Designing an antibody Fv against a DUF3253 domain-containing protein

The starting design is an antibody Fv that sits across a loop and neighbouring helices of a DUF3253 domain-containing protein from Alphaproteobacteria.

Target sequence: MRADAESTILSFVASRPDGTTCPSEVARSLANDHNAPLEWRDYMPAVHEAVDALTARREITLSWKSVVMGERAGPYRISARKQNL

Starting design: VH: EVQLQESGPSLVKPSQTLSLTCSVTGDSVTNNEQSWIRKFPGNKLEYMGYISKSGRTIYHPSLKSRISITRDTSKNQHYLQLSSVTTEDTATYYCANGLFQYWGEGTLVTVSA VL: DIVLTQSPATLSVTPGDSVSLSCRASQSIDNYLHWYQQKSHESPRLLIKYASQSLSGIPSRFSGSGSGTDFTLSINSVETEDFGMYFCQQLHDKVLTFGGGTKLEIK

Computed backbone of the complex, before any changes:
């Protein structure tokens, strides 16, 4: 589950190099892949766990209202890791 | 090839319980969410509720006191029960998967004295 | 409950015309909206998922657009097999709802 969530997150951010993705969008994609689109909220814990793992490895950036955060705390959006900052 | 087929009585008297079966072939009922939808005369669709892969149920609030969705995994079927029916429950009843890509053929249920 | 208002209620067209069907939500549903076709004596058929995503086996003349509260199903060059009912459905809330439908009929 977490490995699927990590690859899904990375696919979303790769498709949106200048944009962001919300965690519910990832959860809904995972839920669709598991034939459970109506229960998509059950996938949120796996998404959060994958986000924490990817953030710890510096593979993604988290933000809220355009303010970058180092660790997930409260609501967030996901973007590609900024290179050449 | 997932296929769904509704079965049950076509005529139910007021105050009785409407009971329908959805038979699923081509996949297990535990691999998909299983939904019930009805279409009233006049082409109005109402989402009634579903049973999740784990067996948890969610119902439309207007039906919550009268509806039960259950399943039997050994028969690969899920069931709709709607109690205390009135003529306003006359509709075509469909079962569908949670992706809404596979629907049964629908079964008309008339509630009449 | 989220109310979906479809307009027009009936749309009379000649084969070959291009048409747009509207679905308006009572509150934002982001892109969590499906479009269905239902012909007489048939079950609903999913045409467009998540506002604009195409599906295998659905003719390319069907397309969807919009987000938030205003959504459109477009049919480019209507064919005779396209006549029937069209419904939108929101999947934003736990309580799923359908629009009232648009009937596409021959002029």
């Amino acid at each position: 589950m977490r490995a699927d969530a990590e690859s899904t997150i990375l696919s979303f951010v790769a498709s949106r190099p200048d944009g962001t993705t919300c965690p519910s969008e990832v959860a809904r994609s995972l839920a669709n892949d598991h034939n459970a689109p109506l229960e998509w909220r059950d996938y949120m814990p796996a998404v959060h766990e994958a986000v924490d793992a990817l953030t710890a490895r510096r593979e993604i950036t988290l933000s809220w209202k355009s303010v970058v955060m180092g660790e997930r705390a409260g609501p967030y959006r996901i973007s590609a890791r900024k290179q050449n900052l | 090839e997932v296929q769904l087929q509704e079965s049950g009585p076509s005529l139910v008297k007021p105050s009785q319980t409407l009971s329908l079966t959805c038979s699923v072939t081509g996949d297990s009922v535990t691999n998909n969410e299983q939904s019930w939808i009805r279409k009233f005369p006049g082409n109005k669709l109402e989402y009634m509720g579903y049973i999740s892969k784990s067996g948890r149920t969610i119902y439309h609030p207007s039906l919550k006191s009268r509806i039960s969705i259950t399943r039997d995994t050994s028969k690969n079927q899920h069931y709709l029960q709607l109690s205390s029916v009135t003529t306003e429950d006359t509709a075509t009843y469909y079962c569908a998967n949670g992706l809404f890509q596979y629907w049964g053929e629908g079964t008309l249920v008339t509630v009449s004295a | 409950d989220i109310v979906l208002t479809q307009s027009p209620a009936t749309l009379s067209v000649t084969p070959g015309d291009s048409v747009s069907l509207s679905c308006r939500a009572s509150q934002s549903i982001d892109n969590y909206l499906h479009w269905y076709q239902q012909k007489s004596h048939e079950s609903p058929r999913l045409l467009i998922k998540y506002a604009s995503q195409s599906l295998s086996g659905i003719p390319s003349r069907f397309s969807g657009s919009g987000s938030g509260t205003d959504f459109t199903l477009s049919i480019n060059s209507v064919e005779t097999e396209d006549f029937g009912m069209y419904f939108c459905q929101q999947l934003h809330d736990k309580v799923l709802t359908f629009g009232g439908g648009t009937k596409l009929e021959i002029k």

H: and L: mark the binder's heavy and light chains, and target residues have no prefix. Numbering is sequential along each chain. All structures and binding outcomes here are predictions, with no measurements behind them.

The heavy chain covers the loop from Ala36 to Glu39, with H:Glu33, H:Tyr50 and H:Phe100 joining L:Leu96 around Leu38. H:Arg56 forms salt bridges with Glu39 and Asp42, while the light chain meets Arg28, Asn32 and Arg41.

1. What does H:Leu99Gln do in CDR-H3, where the leucine rests against Pro37? Result: The modelled interface improves, and this variant becomes the baseline. Glutamine keeps the Pro37 contact and hydrogen-bonds to the Asn32 backbone, which probably outweighs the loss of L:Tyr50's bond to that residue.

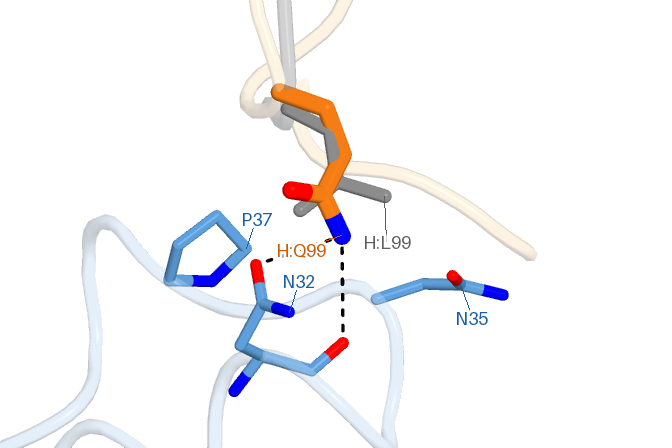
H:Leu99Gln beside Asn32, Asn35 and Pro37, with the old side chain gray, the new one orange and target residues blue. Only one of the repeated predictions is pictured each time, with dashes for its possible hydrogen bonds; a bond that most other predictions lack is treated as absent in the text.

2. What follows from H:Glu33Pro, H:Gly98Arg, L:Tyr50Trp and L:Asp93Thr? H:Glu33 lies against Ala36, Pro37 and Leu38 and bonds to the backbone of Leu38 and Glu39; the others only graze the target. Result: Computed binding drops sharply, and the baseline stays. No reliable pose emerges. Proline cannot make glutamate's hydrogen bonds, a plausible cause that is not isolated here.

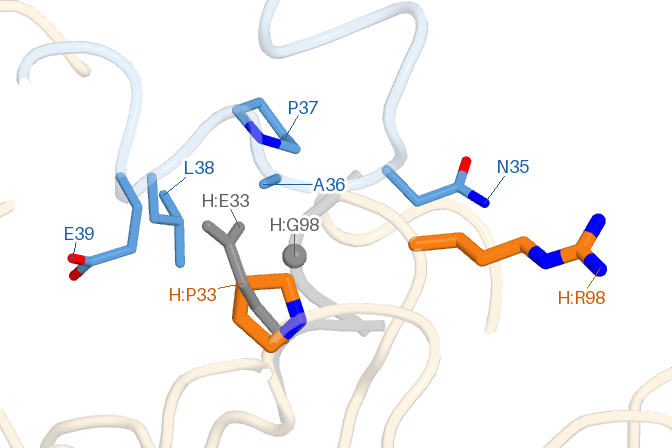
H:Glu33Pro and H:Gly98Arg laid onto the baseline pose, beside Asn35 through Glu39.

3. How do L:Asn31Lys and L:Leu91Val fare? The CDR-L1 asparagine has no lasting contact, and the CDR-L3 leucine bonds to Arg28 through its own backbone. Result: The variant is predicted to bind more tightly, and both changes are kept. Valine preserves the backbone bond. L:Lys31 gains a salt bridge with Glu25, the likely benefit despite the nearby positive charge of Arg16.

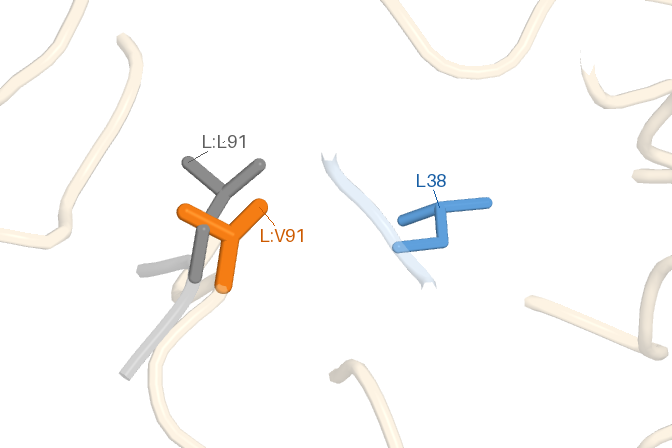
L:Leu91Val beside Leu38.

4. What happens with H:Asn32Arg, H:Lys53Pro, L:Leu55Val and L:His92Asp? H:Asn32 brushes Asn35, H:Lys53 bonds to the His34 backbone, L:Leu55 has no stable contact, and the L:His92 backbone bonds to Arg28 and Arg41. Result: The modelled interface deteriorates badly, so none is kept. L:Asp92 gains a salt bridge with Arg28 and H:Pro53 meets Ala36, but the bonds to the His34 and Asn32 backbones vanish, which may explain the decline.

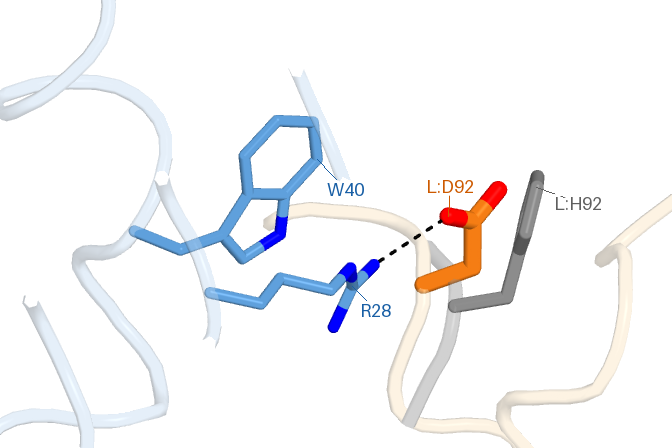
L:His92Asp beside Arg28 and Trp40.

5. What is the effect of H:Asn31Ser, H:Gly98Val and L:Lys94Glu? The H:Asn31 backbone bonds to Asn35, H:Gly98 skims Pro37 and Leu38, and L:Lys94 grazes Arg41. Result: The set is predicted to be very harmful and is dropped. H:Ser31 loses the bond, and the other two make no lasting contact. These modest losses do not fully explain so large a fall.

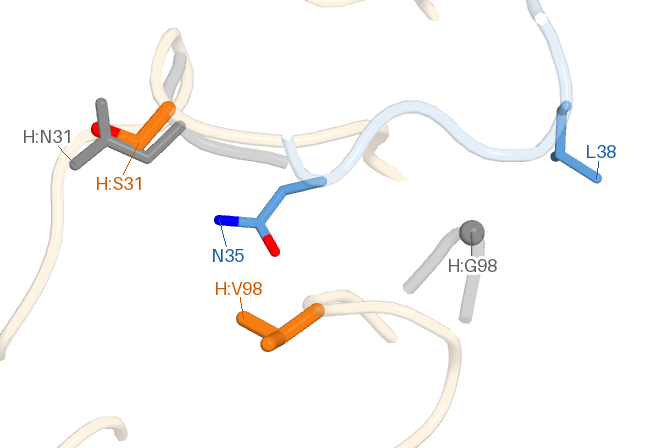
H:Asn31Ser and H:Gly98Val with Asn35 and Leu38.

6. How does the design respond to H:Tyr50Leu, L:Tyr50Lys and L:Leu96Val? H:Tyr50 in CDR-H2 presses on Leu38 and Glu39 and hydrogen-bonds to the latter, L:Tyr50 brushes Asn32 and Pro37, and L:Leu96 touches Leu38. Result: Computed binding falls steeply, and the baseline stands. The pose shifts, H:Leu50 reaches only Leu38, and H:Gln99 loses its bonds to Asn32. Smaller side chains around Leu38 probably loosen the fit.

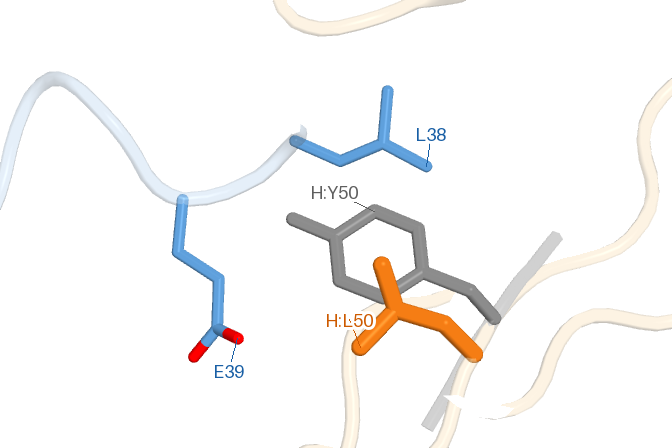
H:Tyr50Leu beside Leu38 and Glu39.

7. What about H:Glu33Arg with L:Tyr32Glu? The glutamate holds the target loop's backbone, and the tyrosine lies against Arg28. Result: The pair is predicted to impair binding severely and is discarded. The model cannot place this variant reliably. Arginine is bulkier than glutamate and cannot accept bonds from backbone amides, so it may disrupt the hold on the loop.

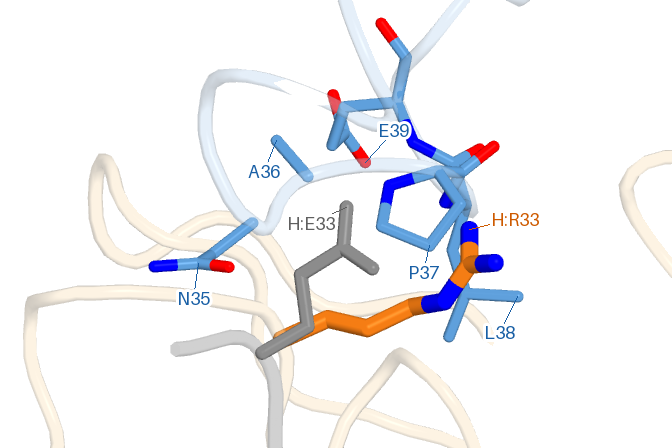
H:Glu33Arg laid onto the baseline pose, beside Asn35 through Glu39.

8. What comes of H:Asn32Arg, H:Gln34Trp, H:Ser54Lys and L:His92Asp? H:Asn32 grazes Asn35, the L:His92 backbone bonds to Arg28 and Arg41, and the other two lack stable contacts. Result: Computed binding goes up, and all four enter the baseline. H:Arg32 and H:Gln99 now bond to Asn35, while salt bridges join H:Lys54 to Asp42 and L:Asp92 to Arg28. H:Trp34 makes no lasting contact. The added polar contacts may help collectively. Variant 4 shares two of these changes, which casts suspicion on its proline.

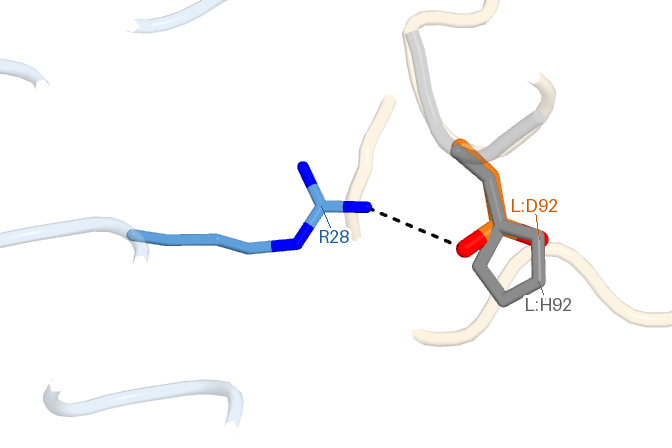
L:His92Asp beside Arg28.

9. What do H:Gln99Leu and H:Phe100Tyr do in CDR-H3? The glutamine bonds to Asn32 and Asn35 and touches Pro37, while the phenylalanine rests on Leu38. Result: This variant is predicted to bind more weakly and is set aside. Both positions keep their packing, but leucine's side chain cannot hydrogen-bond. That likely cause agrees with variant 1, though the tyrosine may contribute.

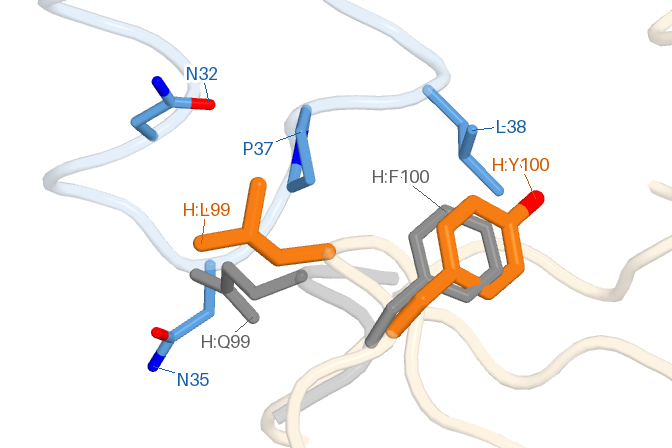
H:Gln99Leu and H:Phe100Tyr with Asn32, Asn35, Pro37 and Leu38.

10. How do H:Ser35Gly, H:Tyr50Leu and H:Arg56Leu turn out? The serine skims Leu38, the tyrosine contacts Leu38 and Glu39, and the arginine pairs with Glu39. Result: Predicted binding is far weaker, leaving the baseline unchanged. There is no dependable pose to inspect, but replacing two polar partners of Glu39 with leucines plausibly leaves its charge poorly satisfied.

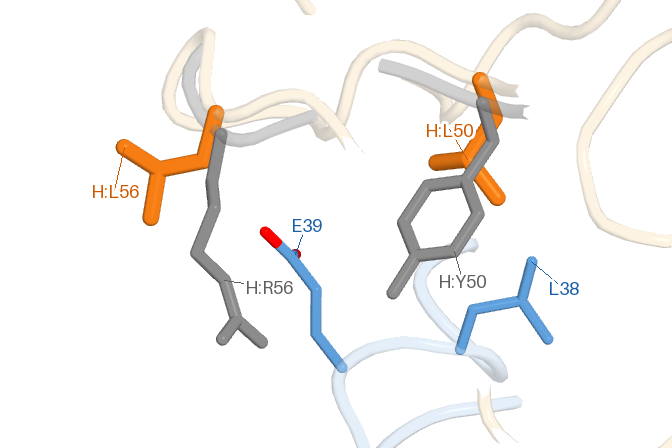
H:Tyr50Leu and H:Arg56Leu with Leu38 and Glu39.

11. Where do H:Tyr50Ile, H:Lys53Thr and L:Lys31His lead? The tyrosine contacts Leu38 and Glu39, H:Lys53 bonds to the His34 backbone, and L:Lys31 pairs with Glu25. Result: The modelled interface deteriorates greatly, and nothing carries forward. H:Thr53 and H:Ser52 gain bonds to Glu39, but H:Ile50 touches only Leu38. The His34 bond and the salt bridges to Glu25 and Glu39 disappear, apparently outweighing the gains.

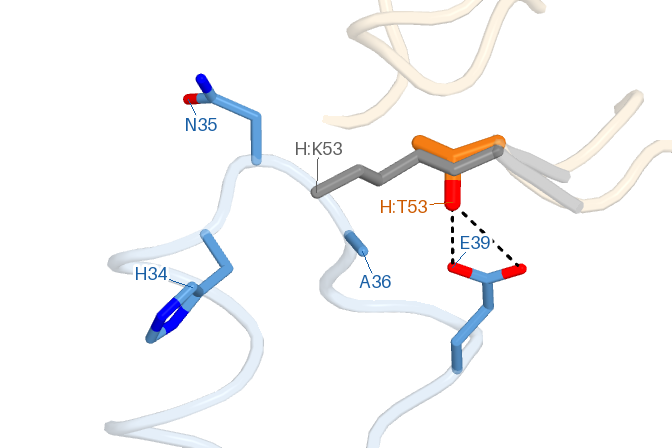
H:Lys53Thr with His34, Asn35, Ala36 and Glu39.

12. What happens with H:Ile58Asn, L:Tyr50Ile and L:Leu55Val, at positions with no persistent target contact in the baseline? Result: The trio is predicted to be helpful and is adopted. The new residues make no lasting contact either. L:Lys94 now sits near the like-charged Arg41 and L:Leu96 leaves Leu38, so the contacts do not explain the gain.

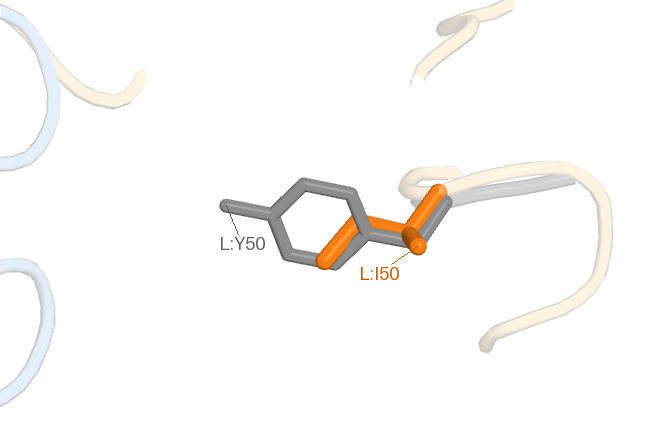
L:Tyr50Ile, with no target residue near enough to draw.

13. What does H:Tyr50Ser do alone, replacing the ring that lies against Leu38 and bonds to Glu39? Result: Computed binding goes down, so tyrosine stays. Serine scarcely reaches Leu38 and misses Glu39, and H:Phe100 also loses its Leu38 contact. The position seems to need both bulk and a polar group with enough reach.

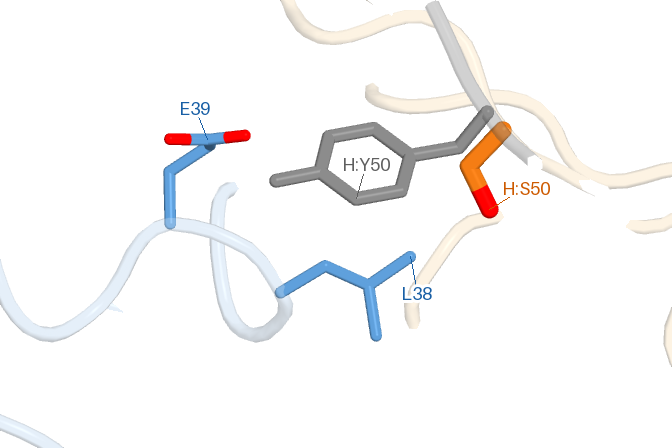
H:Tyr50Ser beside Leu38 and Glu39.

14. How does L:Asp92Leu fare? The aspartate forms a salt bridge with Arg28, and its backbone bonds to Arg28 and Arg41. Result: The change is predicted to be harmless but brings no clear gain, so aspartate remains. Leucine retains only the backbone bond to Arg28, suggesting that the salt bridge adds little.

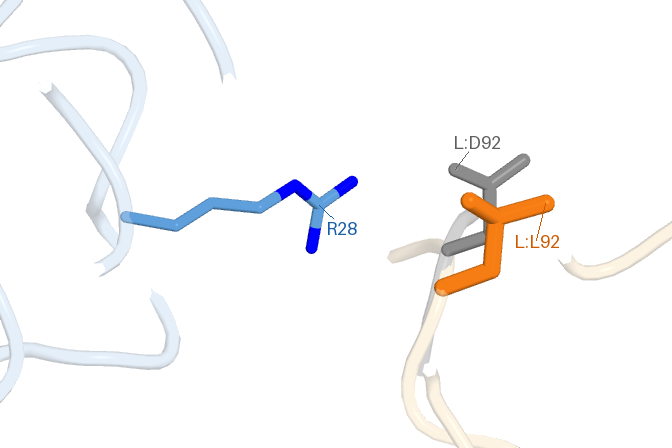
L:Asp92Leu beside Arg28.

15. What follows from H:Tyr50His, H:Gln99Thr, L:Tyr32Asp and L:Lys94Trp? H:Tyr50 contacts Leu38 and Glu39; H:Gln99 meets Asn32, Asn35 and Pro37; L:Tyr32 lies on Arg28 and L:Lys94 on Arg41. Result: The variant is predicted to bind far more weakly and is not kept. Histidine preserves the H:Tyr50 contacts, and L:Asp32 pairs with Arg28. Likelier causes are threonine's missing bonds to Asn32 and Asn35 and the loss of L:Lys31's salt bridge with Glu25.

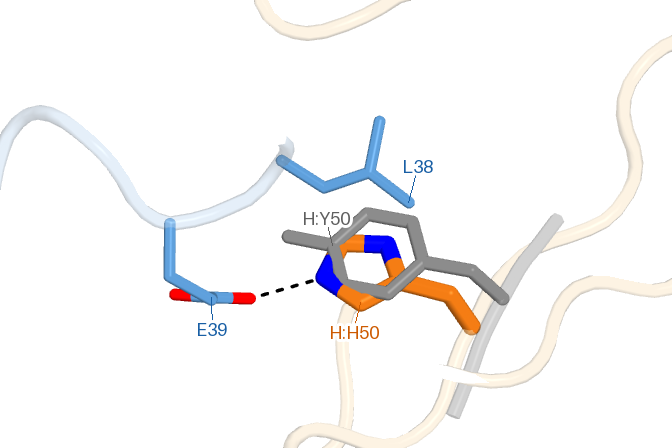
H:Tyr50His beside Leu38 and Glu39.

The best design is variant 12, predicted to bind far more tightly than the start. It carries H:Asn32Arg, H:Gln34Trp, H:Ser54Lys, H:Ile58Asn, H:Leu99Gln, L:Asn31Lys, L:Tyr50Ile, L:Leu55Val, L:Leu91Val and L:His92Asp.

Final design: VH: EVQLQESGPSLVKPSQTLSLTCSVTGDSVTNREWSWIRKFPGNKLEYMGYISKKGRTNYHPSLKSRISITRDTSKNQHYLQLSSVTTEDTATYYCANGQFQYWGEGTLVTVSA VL: DIVLTQSPATLSVTPGDSVSLSCRASQSIDKYLHWYQQKSHESPRLLIKIASQSVSGIPSRFSGSGSGTDFTLSINSVETEDFGMYFCQQVDDKVLTFGGGTKLEIK

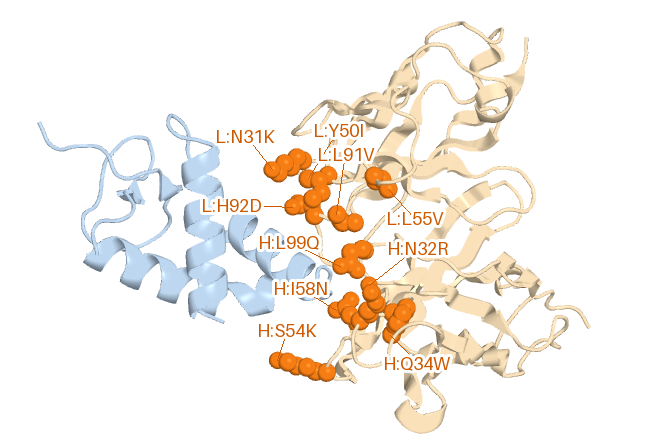
The final complex, with the target pale blue, the binder pale orange and side chains that differ from the start as orange spheres.

The predictions favor a binder that packs around Pro37 and Leu38 while hydrogen-bonding to the polar groups on either side. Single changes give the clearest support to glutamine at H:99, which reaches Asn32 and Asn35, and to a large polar aromatic, tyrosine, at H:50. Combined changes suggest keeping glutamate at H:33 for the loop backbone, aromatics at H:100 and L:32, and positive side chains at H:53, H:56 and L:31 for the His34 backbone, Glu39 and Glu25 respectively. L:92 bonds through its backbone and tolerates either aspartate or leucine.

The predictions disfavor small or aliphatic residues at H:50, leucine at H:99 and, less certainly, proline or arginine at H:33, proline at H:53 and larger residues in place of H:Gly98. They also argue against trading established hydrogen bonds along the loop for a new salt bridge to Arg28.